Side-chain replacements in a nanobody against a polymerase nucleotidyl transferase domain

Target, a polymerase nucleotidyl transferase domain-containing protein from Aerophobetes bacterium: MKKKNAISKYLTPNELKALDTLVAKINKMWRGAKFKLFGSKVTGRFDEESDIDVLVLLPCKVTREIENRIVDMVFYINLQFGANISALIFSDEEWNNSPVSVLPIHYFIEKEGISL

Starting binder, a 118-residue nanobody: EVQLVESGGGLVQPGGSLRLSCTASGMIIGIQGMGWYRQAPGNQRELAATITSDGEPIYADSVKGRFTISRDKNTVYLQMNSLKPEDTAVYYCHLVLELWRGALANYWGQGTQVTVSS

A model of the two together, with the target as the first chain:
């Protein structure tokens, strides 16, 4: 409840529709996927051309084929809605148990990211 | 630092033709899409045409059959035929690069004016 209100503060209705569409498509194909909004939209330091940064955590191993399929989804959703979504893609296991877990980006997303 | 240089805009009569070009320079790796958006005064920026990494052209319904997009390496061209007053807008080059782990970066040109007037 409170987290949805926070993201609606920073996203236009059209951006919200684009993000909801992406989340629905990914959840349909990979049940149990998790999503966190991060970056300038969350920090409040954005302009009209700022990206919507979303971390996508899949419940399975992320192959190049899976990565390409999600990138294509994001690309076409951006065209459809005139949005600028950027999806950073990891498996839940990789995100928590690999070298990425000690990088600054991991720390900032876990600290400031908004679960969707 | 990625830079986009647009050219080819101008004033043309209805039914005329123009050819836009845009060249991307800098660290260009992983082009996911490259193309053109347009914005008329008082309107939102909207897709005109884009071409994907595998060469698939995508057109807005309003320009299908009249506009042709093509790409040669880091340069994209938009051939605009049978131009209408409704095509009057600033045309912006748009580049999408794929980065690490699926992240996308979007770049925009400064825009070139196309005016279709009798």
């Amino acid at each position: 409840m409170k987290k949805k209100n926070a993201i609606s503060k920073y996203l236009t209705p059209n951006e919200l529709k684009a993000l909801d569409t992406l989340v629905a498509k990914i959840n349909k194909m990979w049940r149990g996927a998790k999503f966190k909004l991060f970056g300038s939209k969350v920090t409040g330091r954005f302009d009209e051309e700022s990206d919507i940064d979303v971390l996508v955590l899949l419940p399975c191993k992320v192959t190049r084929e899976i990565e390409n399929r999600i990138v294509d989804m994001v690309f076409y959703i951006n065209l459809q809605f005139g949005a600028n979504i950027s999806a950073l893609i990891f498996s839940d296991e990789e995100w928590n148990n690999s070298p990425v877990s000690v990088l600054p980006i991991h720390y900032f997303i876990e600290k400031e990211g908004i679960s969707l | 630092e990625v830079q986009l240089v647009e050219s080819g805009g101008g004033l043309v009569q209805p039914g005329g033709s123009l050819r836009l070009s845009c060249t991307a320079s800098g660290m260009i790796i992983g082009i996911q899409g490259m193309g053109w958006y347009r914005q008329a005064p008082g309107n939102q920026r909207e897709l005109a045409a884009t071409i994907t990494s595998d060469g698939e052209p995508i057109y807005a319904d309003s320009v299908k059959g009249r506009f042709t997009i093509s790409r040669d390496k880091n340069t994209v061209y938009l051939q605009m035929n049978s131009l209408k007053p409704e095509d009057t807008a600033v045309y912006y080059c748009h580049l999408v690069l794929e980065l690490w782990r699926g992240a996308l970066a979007n770049y925009w040109g400064q825009g070139t004016q196309v005016t279709v007037s009798s």

The site on the target combines a helical face, running from Glu67 to Leu79, with strand residues Ile85 to Phe90 and nearby loops. The binder's CDR1 and CDR2 meet the helix, while CDR3 spans helix and strand. Numbering is sequential along each chain and follows no antibody scheme. All structures and binding effects here are computed, not measured.

1. Problem: Does T52D undermine what the starting design is predicted to do well? Solution: Yes, severely. The binder's Thr52, in CDR2, rests against target Phe75, but with Asp there the model finds no reliable binding arrangement. A negative charge may be costly beside this aromatic ring, at least in the present sequence. The starting design remains the running best.

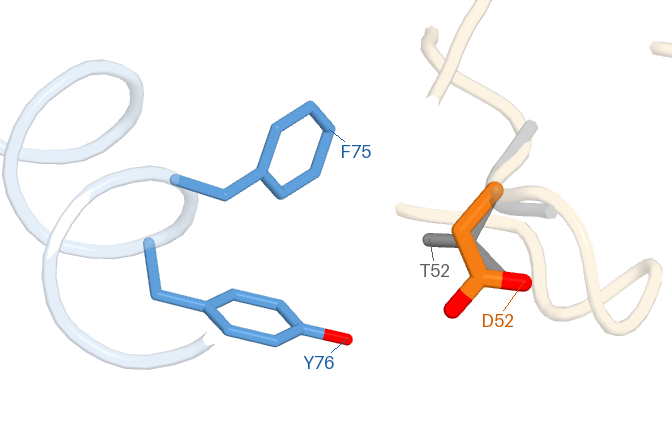
T52D near target Phe75 and Tyr76, with the variant laid onto the earlier pose (old side chain gray, new one orange, target residues blue). The close-ups each come from a single predicted structure, whose polar contacts are dashed; some don't hold up in repeat predictions, and the text doesn't count them.

2. Problem: What consequence does Q32Y have for binding? Solution: Predicted binding becomes stronger. In CDR1, Gln32 touches target Val71 and Phe75 and hydrogen-bonds to Asp72. Tyr keeps all of this and also lies against Asp72, while the binder's Asn106 gains contact with target Asn84. A ring tipped with a hydroxyl plausibly suits this partly greasy, partly polar patch. Q32Y is carried forward.

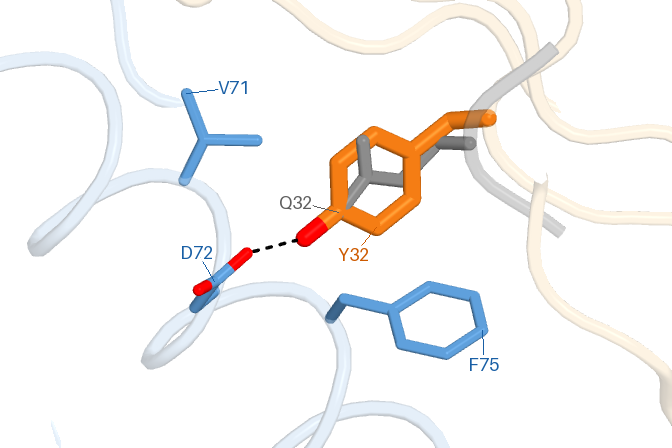
Q32Y with target Val71, Asp72 and Phe75.

3. Problem: Would A103S+N106Y make the binder better? Solution: Probably not; predicted binding looks about the same. In CDR3, Ser103 keeps Ala's backbone hydrogen bond to target Ala87. Tyr106 trades Asn's hydrogen bond to target Asp51 for bonds to Asn78 and the Ile85 backbone, and packs more widely. However, the binder's Val96 and Leu104 lose target Phe75 and Val74, respectively, perhaps cancelling the gain. Neither replacement is kept.

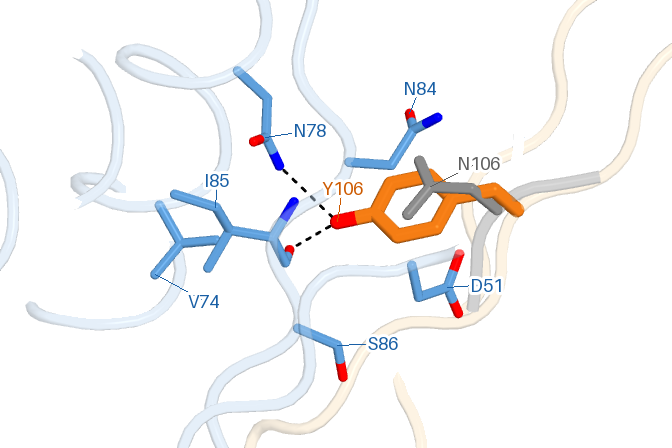
N106Y among target Asp51, Asn78, Asn84 and Ile85.

4. Problem: Is the G102L+L104M variant a stronger binder than the running best, or a weaker one? Solution: A far weaker one, by prediction. The binder's Gly102 only grazes the target, while Leu104 contacts target Val74 and bonds through its backbone to Ser86. The variant has no dependable modelled pose. Leu102 may crowd or stiffen CDR3, though Met104 could also be responsible. Both are discarded.

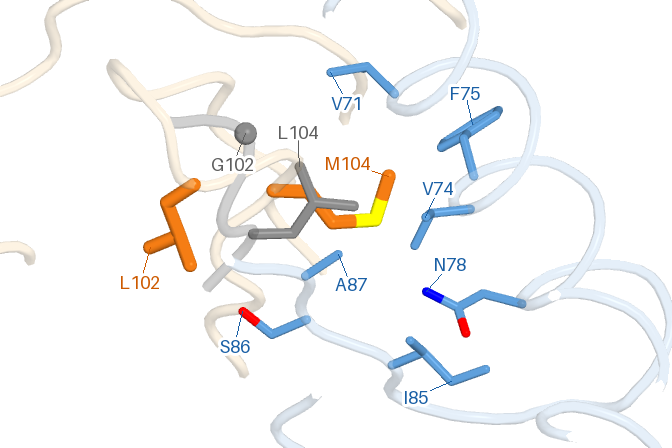
G102L+L104M near target Val71, Val74, Ser86 and Ala87.

5. Problem: With Tyr32 now in the binder, does T52D undermine the running best? Solution: Yes, predicted binding is weaker. This time Asp52 retains Thr's contact with target Phe75 and adds a hydrogen bond to Tyr76, but the binder's Glu98 loses target Val71. The new bond may not repay the cost of another negative charge facing a helix that carries Glu67 and Asp72. Thr52 stays.

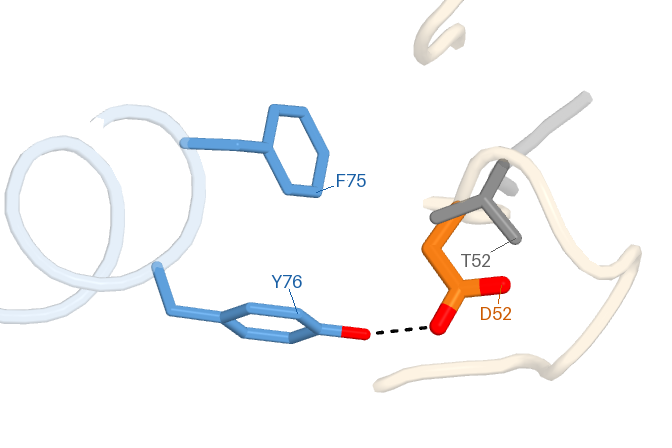
T52D beside target Phe75 and Tyr76.

6. Problem: How does I58V+E98R affect binding? Solution: It is predicted to become stronger. In CDR3, Glu98 sits near the like charge of target Glu67. Arg forms a salt bridge there, hydrogen-bonds to Asn68 and still touches Val71. In CDR2, the smaller Val58 keeps target Leu79 but gives up Tyr76. Turning repulsion into attraction is the likelier explanation, although the replacements arrive together. Both join the running best.

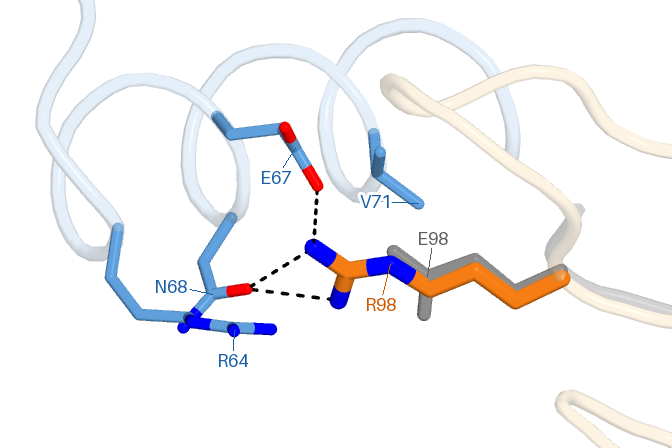
E98R with target Arg64, Glu67, Asn68 and Val71.

7. Problem: Would L104W improve the binder? Solution: Probably not; the prediction is far worse. Trp keeps Leu104's contact with target Val74 and its backbone bond to Ser86, and also reaches Val71, Phe75 and Ile85. Meanwhile, the binder's Arg98 loses target Val71. The contacts alone do not explain so large a drop; the bulky ring may strain the fit between helix and strand. Leu104 stays.

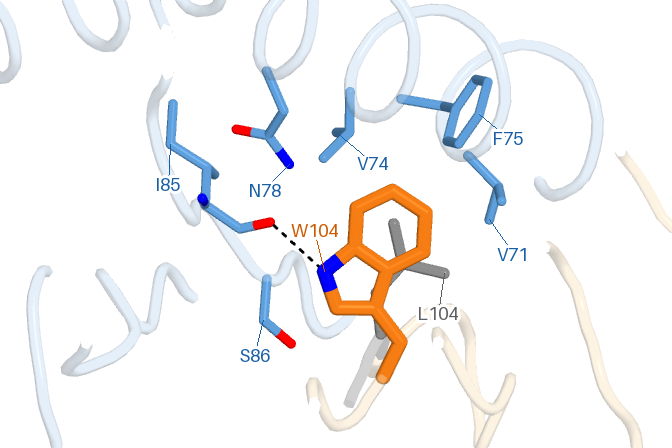
L104W among target Val71, Val74, Phe75, Ile85 and Ser86.

8. Problem: Which better describes the R98S+N106V variant, stronger than the running best or weaker? Solution: Much weaker, as computed. Ser98 makes no lasting contact, giving up Arg's hold on target Glu67, Asn68 and Val71. Val106 loses Asn's hydrogen bond to target Asp51 and only brushes Asn84. The binder's Trp100 gains target Leu88, but that seems poor compensation for the polar links lost at both positions. The pair is dropped.

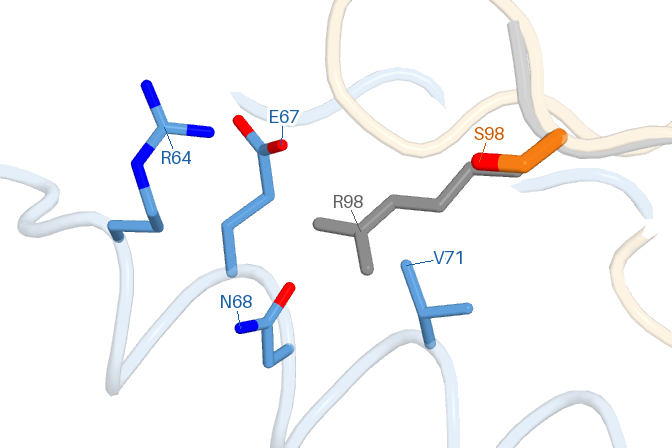
R98S near target Glu67, Asn68 and Val71.

9. Problem: Does W100F+A103W undermine what the running best does well? Solution: Yes, it weakens predicted binding. Phe100, like Trp, packs against target Phe90. Trp103 keeps the backbone bond to target Ala87 and spreads over Phe38, Asp53 and the strand. More contact again brings no benefit: the large ring may fit awkwardly beside Asp53, or the smaller Phe100 may cover less surface. Neither is retained.

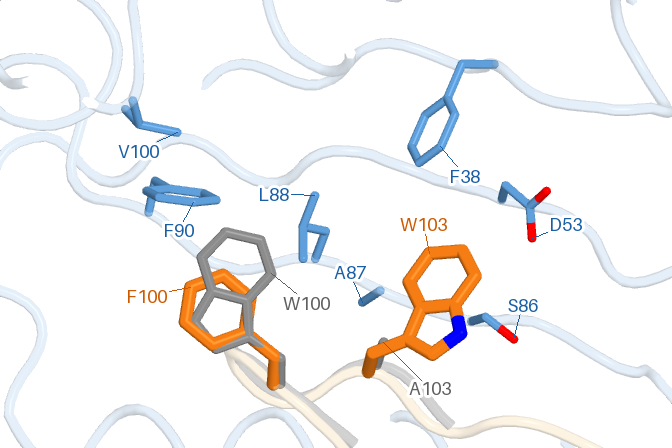
W100F+A103W with target Phe38, Asp53, Ala87, Leu88 and Phe90.

10. Problem: What consequence does Y32Q+T52D have for binding? Solution: Binding is predicted to strengthen. Gln32 matches Tyr's contacts with target Val71, Asp72 and Phe75. Asp52 keeps Phe75 and both touches and hydrogen-bonds to target Tyr76, which the binder's Val58 now also reaches. Asp52 may be easier to accommodate with Arg98 in place of Glu, but neither replacement can be credited alone. The running best now differs from the start by T52D+I58V+E98R.

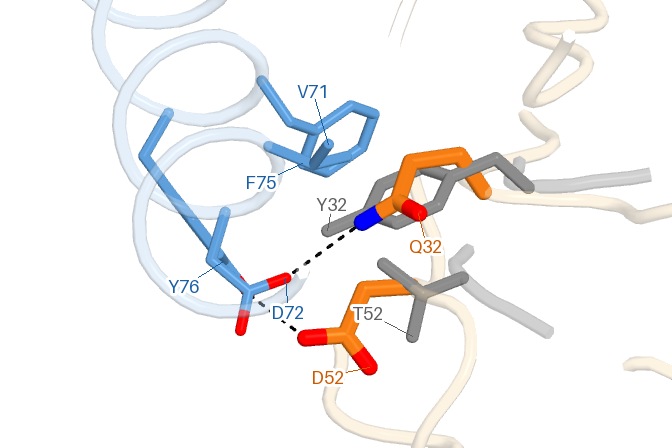
Y32Q+T52D with target Val71, Asp72, Phe75 and Tyr76.

11. Problem: Would D52S make the binder better? Solution: Probably not; it looks essentially unchanged in the prediction. Ser loses Asp52's hydrogen bond to target Tyr76 and makes only glancing contact with that ring and Phe75. This suggests that the bond adds little overall, perhaps because it merely offsets the cost of pulling a charge out of water. Asp52 stays.

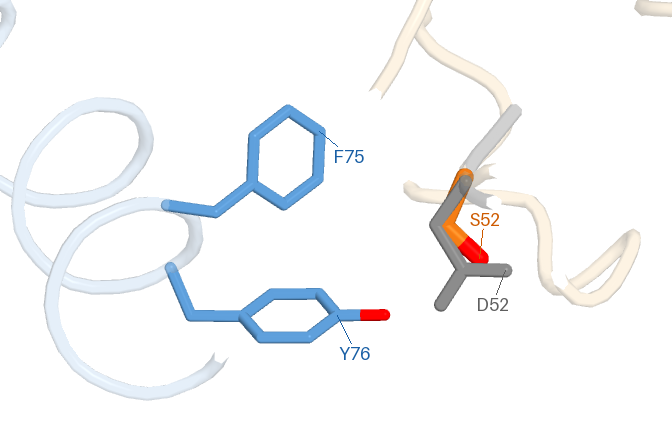
D52S beside target Phe75 and Tyr76.

12. Problem: Is the R98E variant stronger or weaker than the running best? Solution: It is predicted to be far weaker. Arg98's links to target Glu67, Asn68 and Val71 give way to a complex that cannot be modelled with confidence. Glu presumably repels Glu67. Earlier designs accommodate Glu98, but every variant combining it with Asp52 fares poorly, hinting that the two acids compound each other. Arg98 is retained.

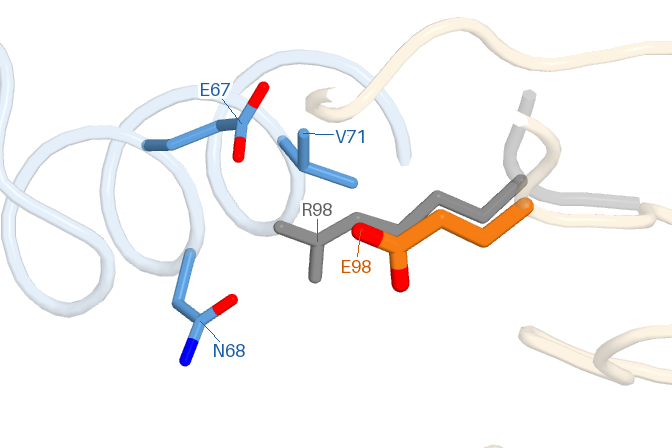
R98E near target Glu67, Asn68 and Val71, with the variant laid onto the earlier pose.

13. Problem: Does V96W undermine the running best? Solution: Yes, the computed loss is large. Val96, near the base of CDR3, sits against target Phe75. Trp keeps that contact and extends to Asn78 and Asn84. The contacts show no obvious loss, but a big ring may be too crowded here, or may shield those polar amides without bonding to them. Val96 stays.

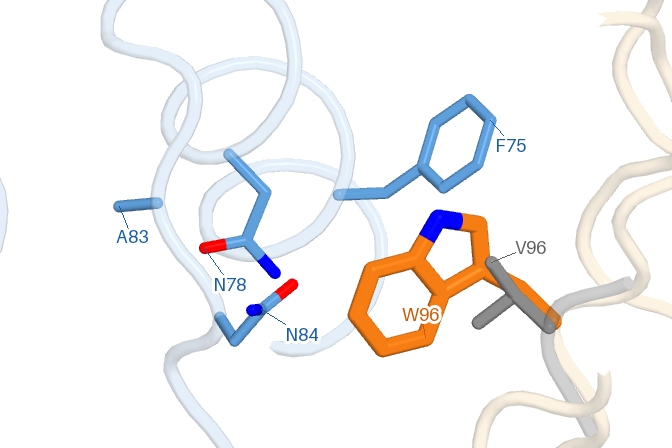
V96W with target Phe75, Asn78, Ala83 and Asn84.

14. Problem: What does Q32K+V58I do to binding? Solution: Little; predicted binding is about unchanged. Lys32 turns Gln's hydrogen bond to target Asp72 into a salt bridge and keeps Val71 and Phe75. Ile58 holds target Tyr76 but loses Leu79. The binder's Asp52 and Arg98 also stop packing against target Tyr76 and Asn68, respectively, so gains and losses may balance. The running best stands.

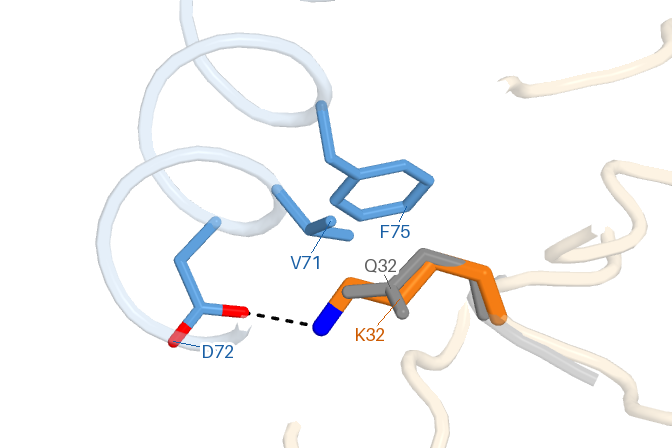
Q32K with target Val71, Asp72 and Phe75.

15. Problem: Would V58I+R101V improve the binder? Solution: Probably not; it looks far worse in the model. In CDR3, Arg101 lies on target Leu88 and Phe90, pairs its backbone with Ile89 and forms a salt bridge with Glu94. Val loses these links, the binder shifts, and contacts along the helix slip, including Ile58's with target Leu79. Since V58I appears in the previous, neutral variant, R101V is the likelier cause. Both are rejected.

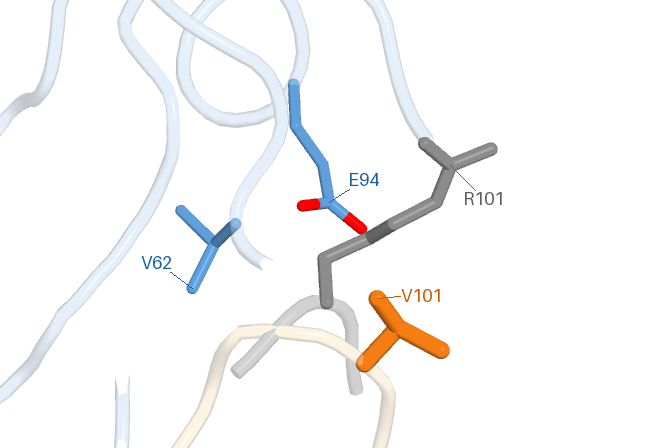
R101V near target Val62 and Glu94, with the old binder laid onto the new pose.

16. Problem: Does the Q32K+D52Y variant bind more strongly than the running best, or more weakly? Solution: Far more weakly, the prediction says. Lys32 again pairs with target Asp72. Tyr52 covers target Phe75, Tyr76 and Leu79 but lacks Asp's hydrogen bond. The binder's Val58 loses target Tyr76, while its Asn106 and Trp108 gain loop contacts. Ser52 manages without that bond and Lys32 is tolerated earlier, so Tyr's bulk is the main suspect. Neither is kept.

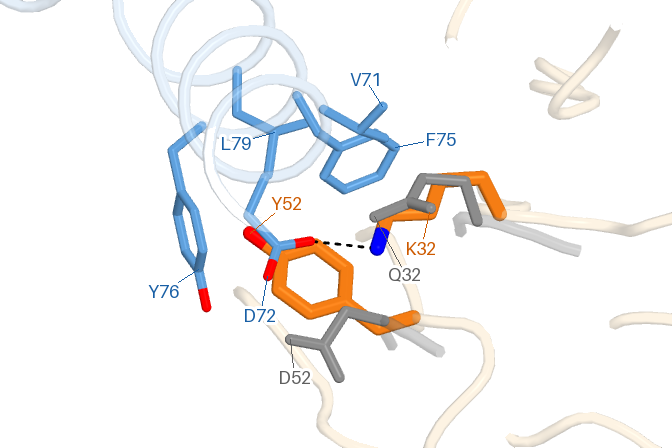
Q32K+D52Y with target Asp72, Phe75, Tyr76 and Leu79.

17. Problem: Does T50L+R101Y undermine what the running best does well? Solution: Yes, predicted binding falls. In CDR2, Leu50 adds target Phe75 to Thr's contact with Leu79. Tyr101 preserves the backbone bond to target Ile89 and contact with Phe90, but loses Leu88 and the Glu94 salt bridge. The binder's Asp52, Val58 and Trp100 also lose contacts. The missing charge may matter, as may crowding by Leu50. The pair is set aside.

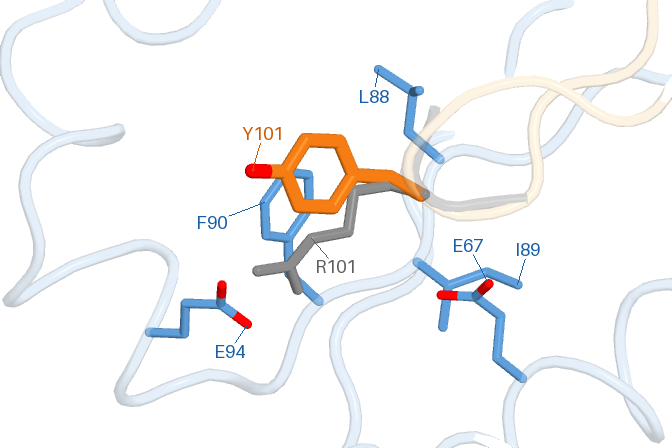
R101Y with target Leu88, Ile89, Phe90 and Glu94.

18. Problem: What consequence does R98Y+L104I have for binding? Solution: Modelled binding becomes weaker. Tyr98 keeps target Val71, but offers Glu67 only a hydrogen bond and loses Asn68. Ile104 retains the backbone bond to target Ser86 while losing Val74. The binder's Gln32 and Val96 both lose target Phe75. Weaker charge pairing and looser packing could each contribute. Arg98 and Leu104 remain.

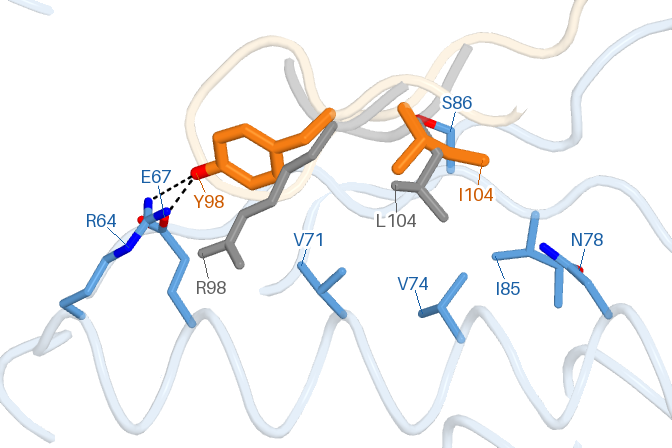
R98Y+L104I with target Glu67, Val71, Val74 and Ser86.

19. Problem: Would R98Y+R101E make the binder better? Solution: Probably not; the computed result is far worse, with no trustworthy pose. The arginines' salt bridges to target Glu67 and Glu94 are both removed, and Glu101 would bring a like charge toward Glu94. Tyr98 still allows a pose in the previous variant, which points toward Glu101 or the combined loss. Neither is adopted.

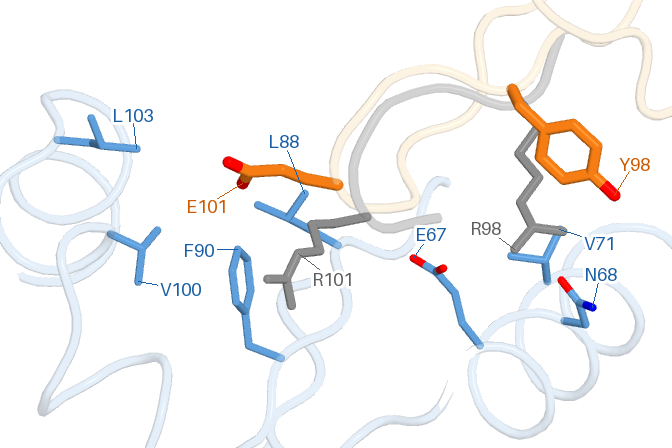
R98Y+R101E near target Glu67, Asn68, Leu88 and Phe90, with the variant laid onto the earlier pose.

The best design overall is variant 10, which carries T52D+I58V+E98R. It is predicted to bind far better than the start, with a confidently modelled interface.

Final binder: EVQLVESGGGLVQPGGSLRLSCTASGMIIGIQGMGWYRQAPGNQRELAATIDSDGEPVYADSVKGRFTISRDKNTVYLQMNSLKPEDTAVYYCHLVLRLWRGALANYWGQGTQVTVSS

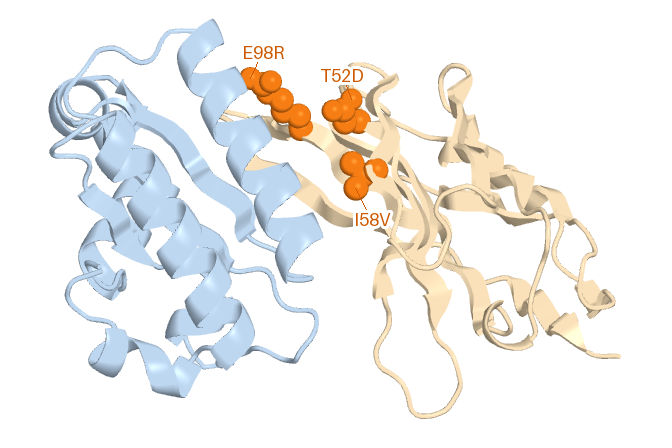
The whole final complex, with the target pale blue, the binder pale orange and the side chains that differ from the start as orange spheres.

The predictions favor a binder that meets this target's acids with long, positive side chains: Arg98 for target Glu67, and Arg101 for target Glu94. Along the target strand, they favor backbone hydrogen bonds from binder positions 101, 103 and 104 to Ile89, Ala87 and Ser86. The preferred CDR3 keeps Trp100 against target Leu88 and Phe90, Gly at 102 and a small residue at 103, though these are tested only in paired replacements.

On the target helix, the predictions favor moderate size. The binder's Val96 meets target Phe75 and its Leu104 meets Val74, while its Leu47, Thr50 and Val58 cover target Leu79. Position 32 accommodates Gln, Tyr or Lys, each able to lie across target Val71 and Phe75 and bond to Asp72. Position 52 suits a small polar residue, Asp or Ser, once Arg98 is present. The framework's Arg45, never varied, pairs with target Glu49.

The changes to avoid, by these predictions, are Trp at 96 or 104, probably a bulky ring at 52, and loss or reversal of the positive charge at 98 or 101. Extra contacts from a larger side chain are no guarantee of stronger predicted binding.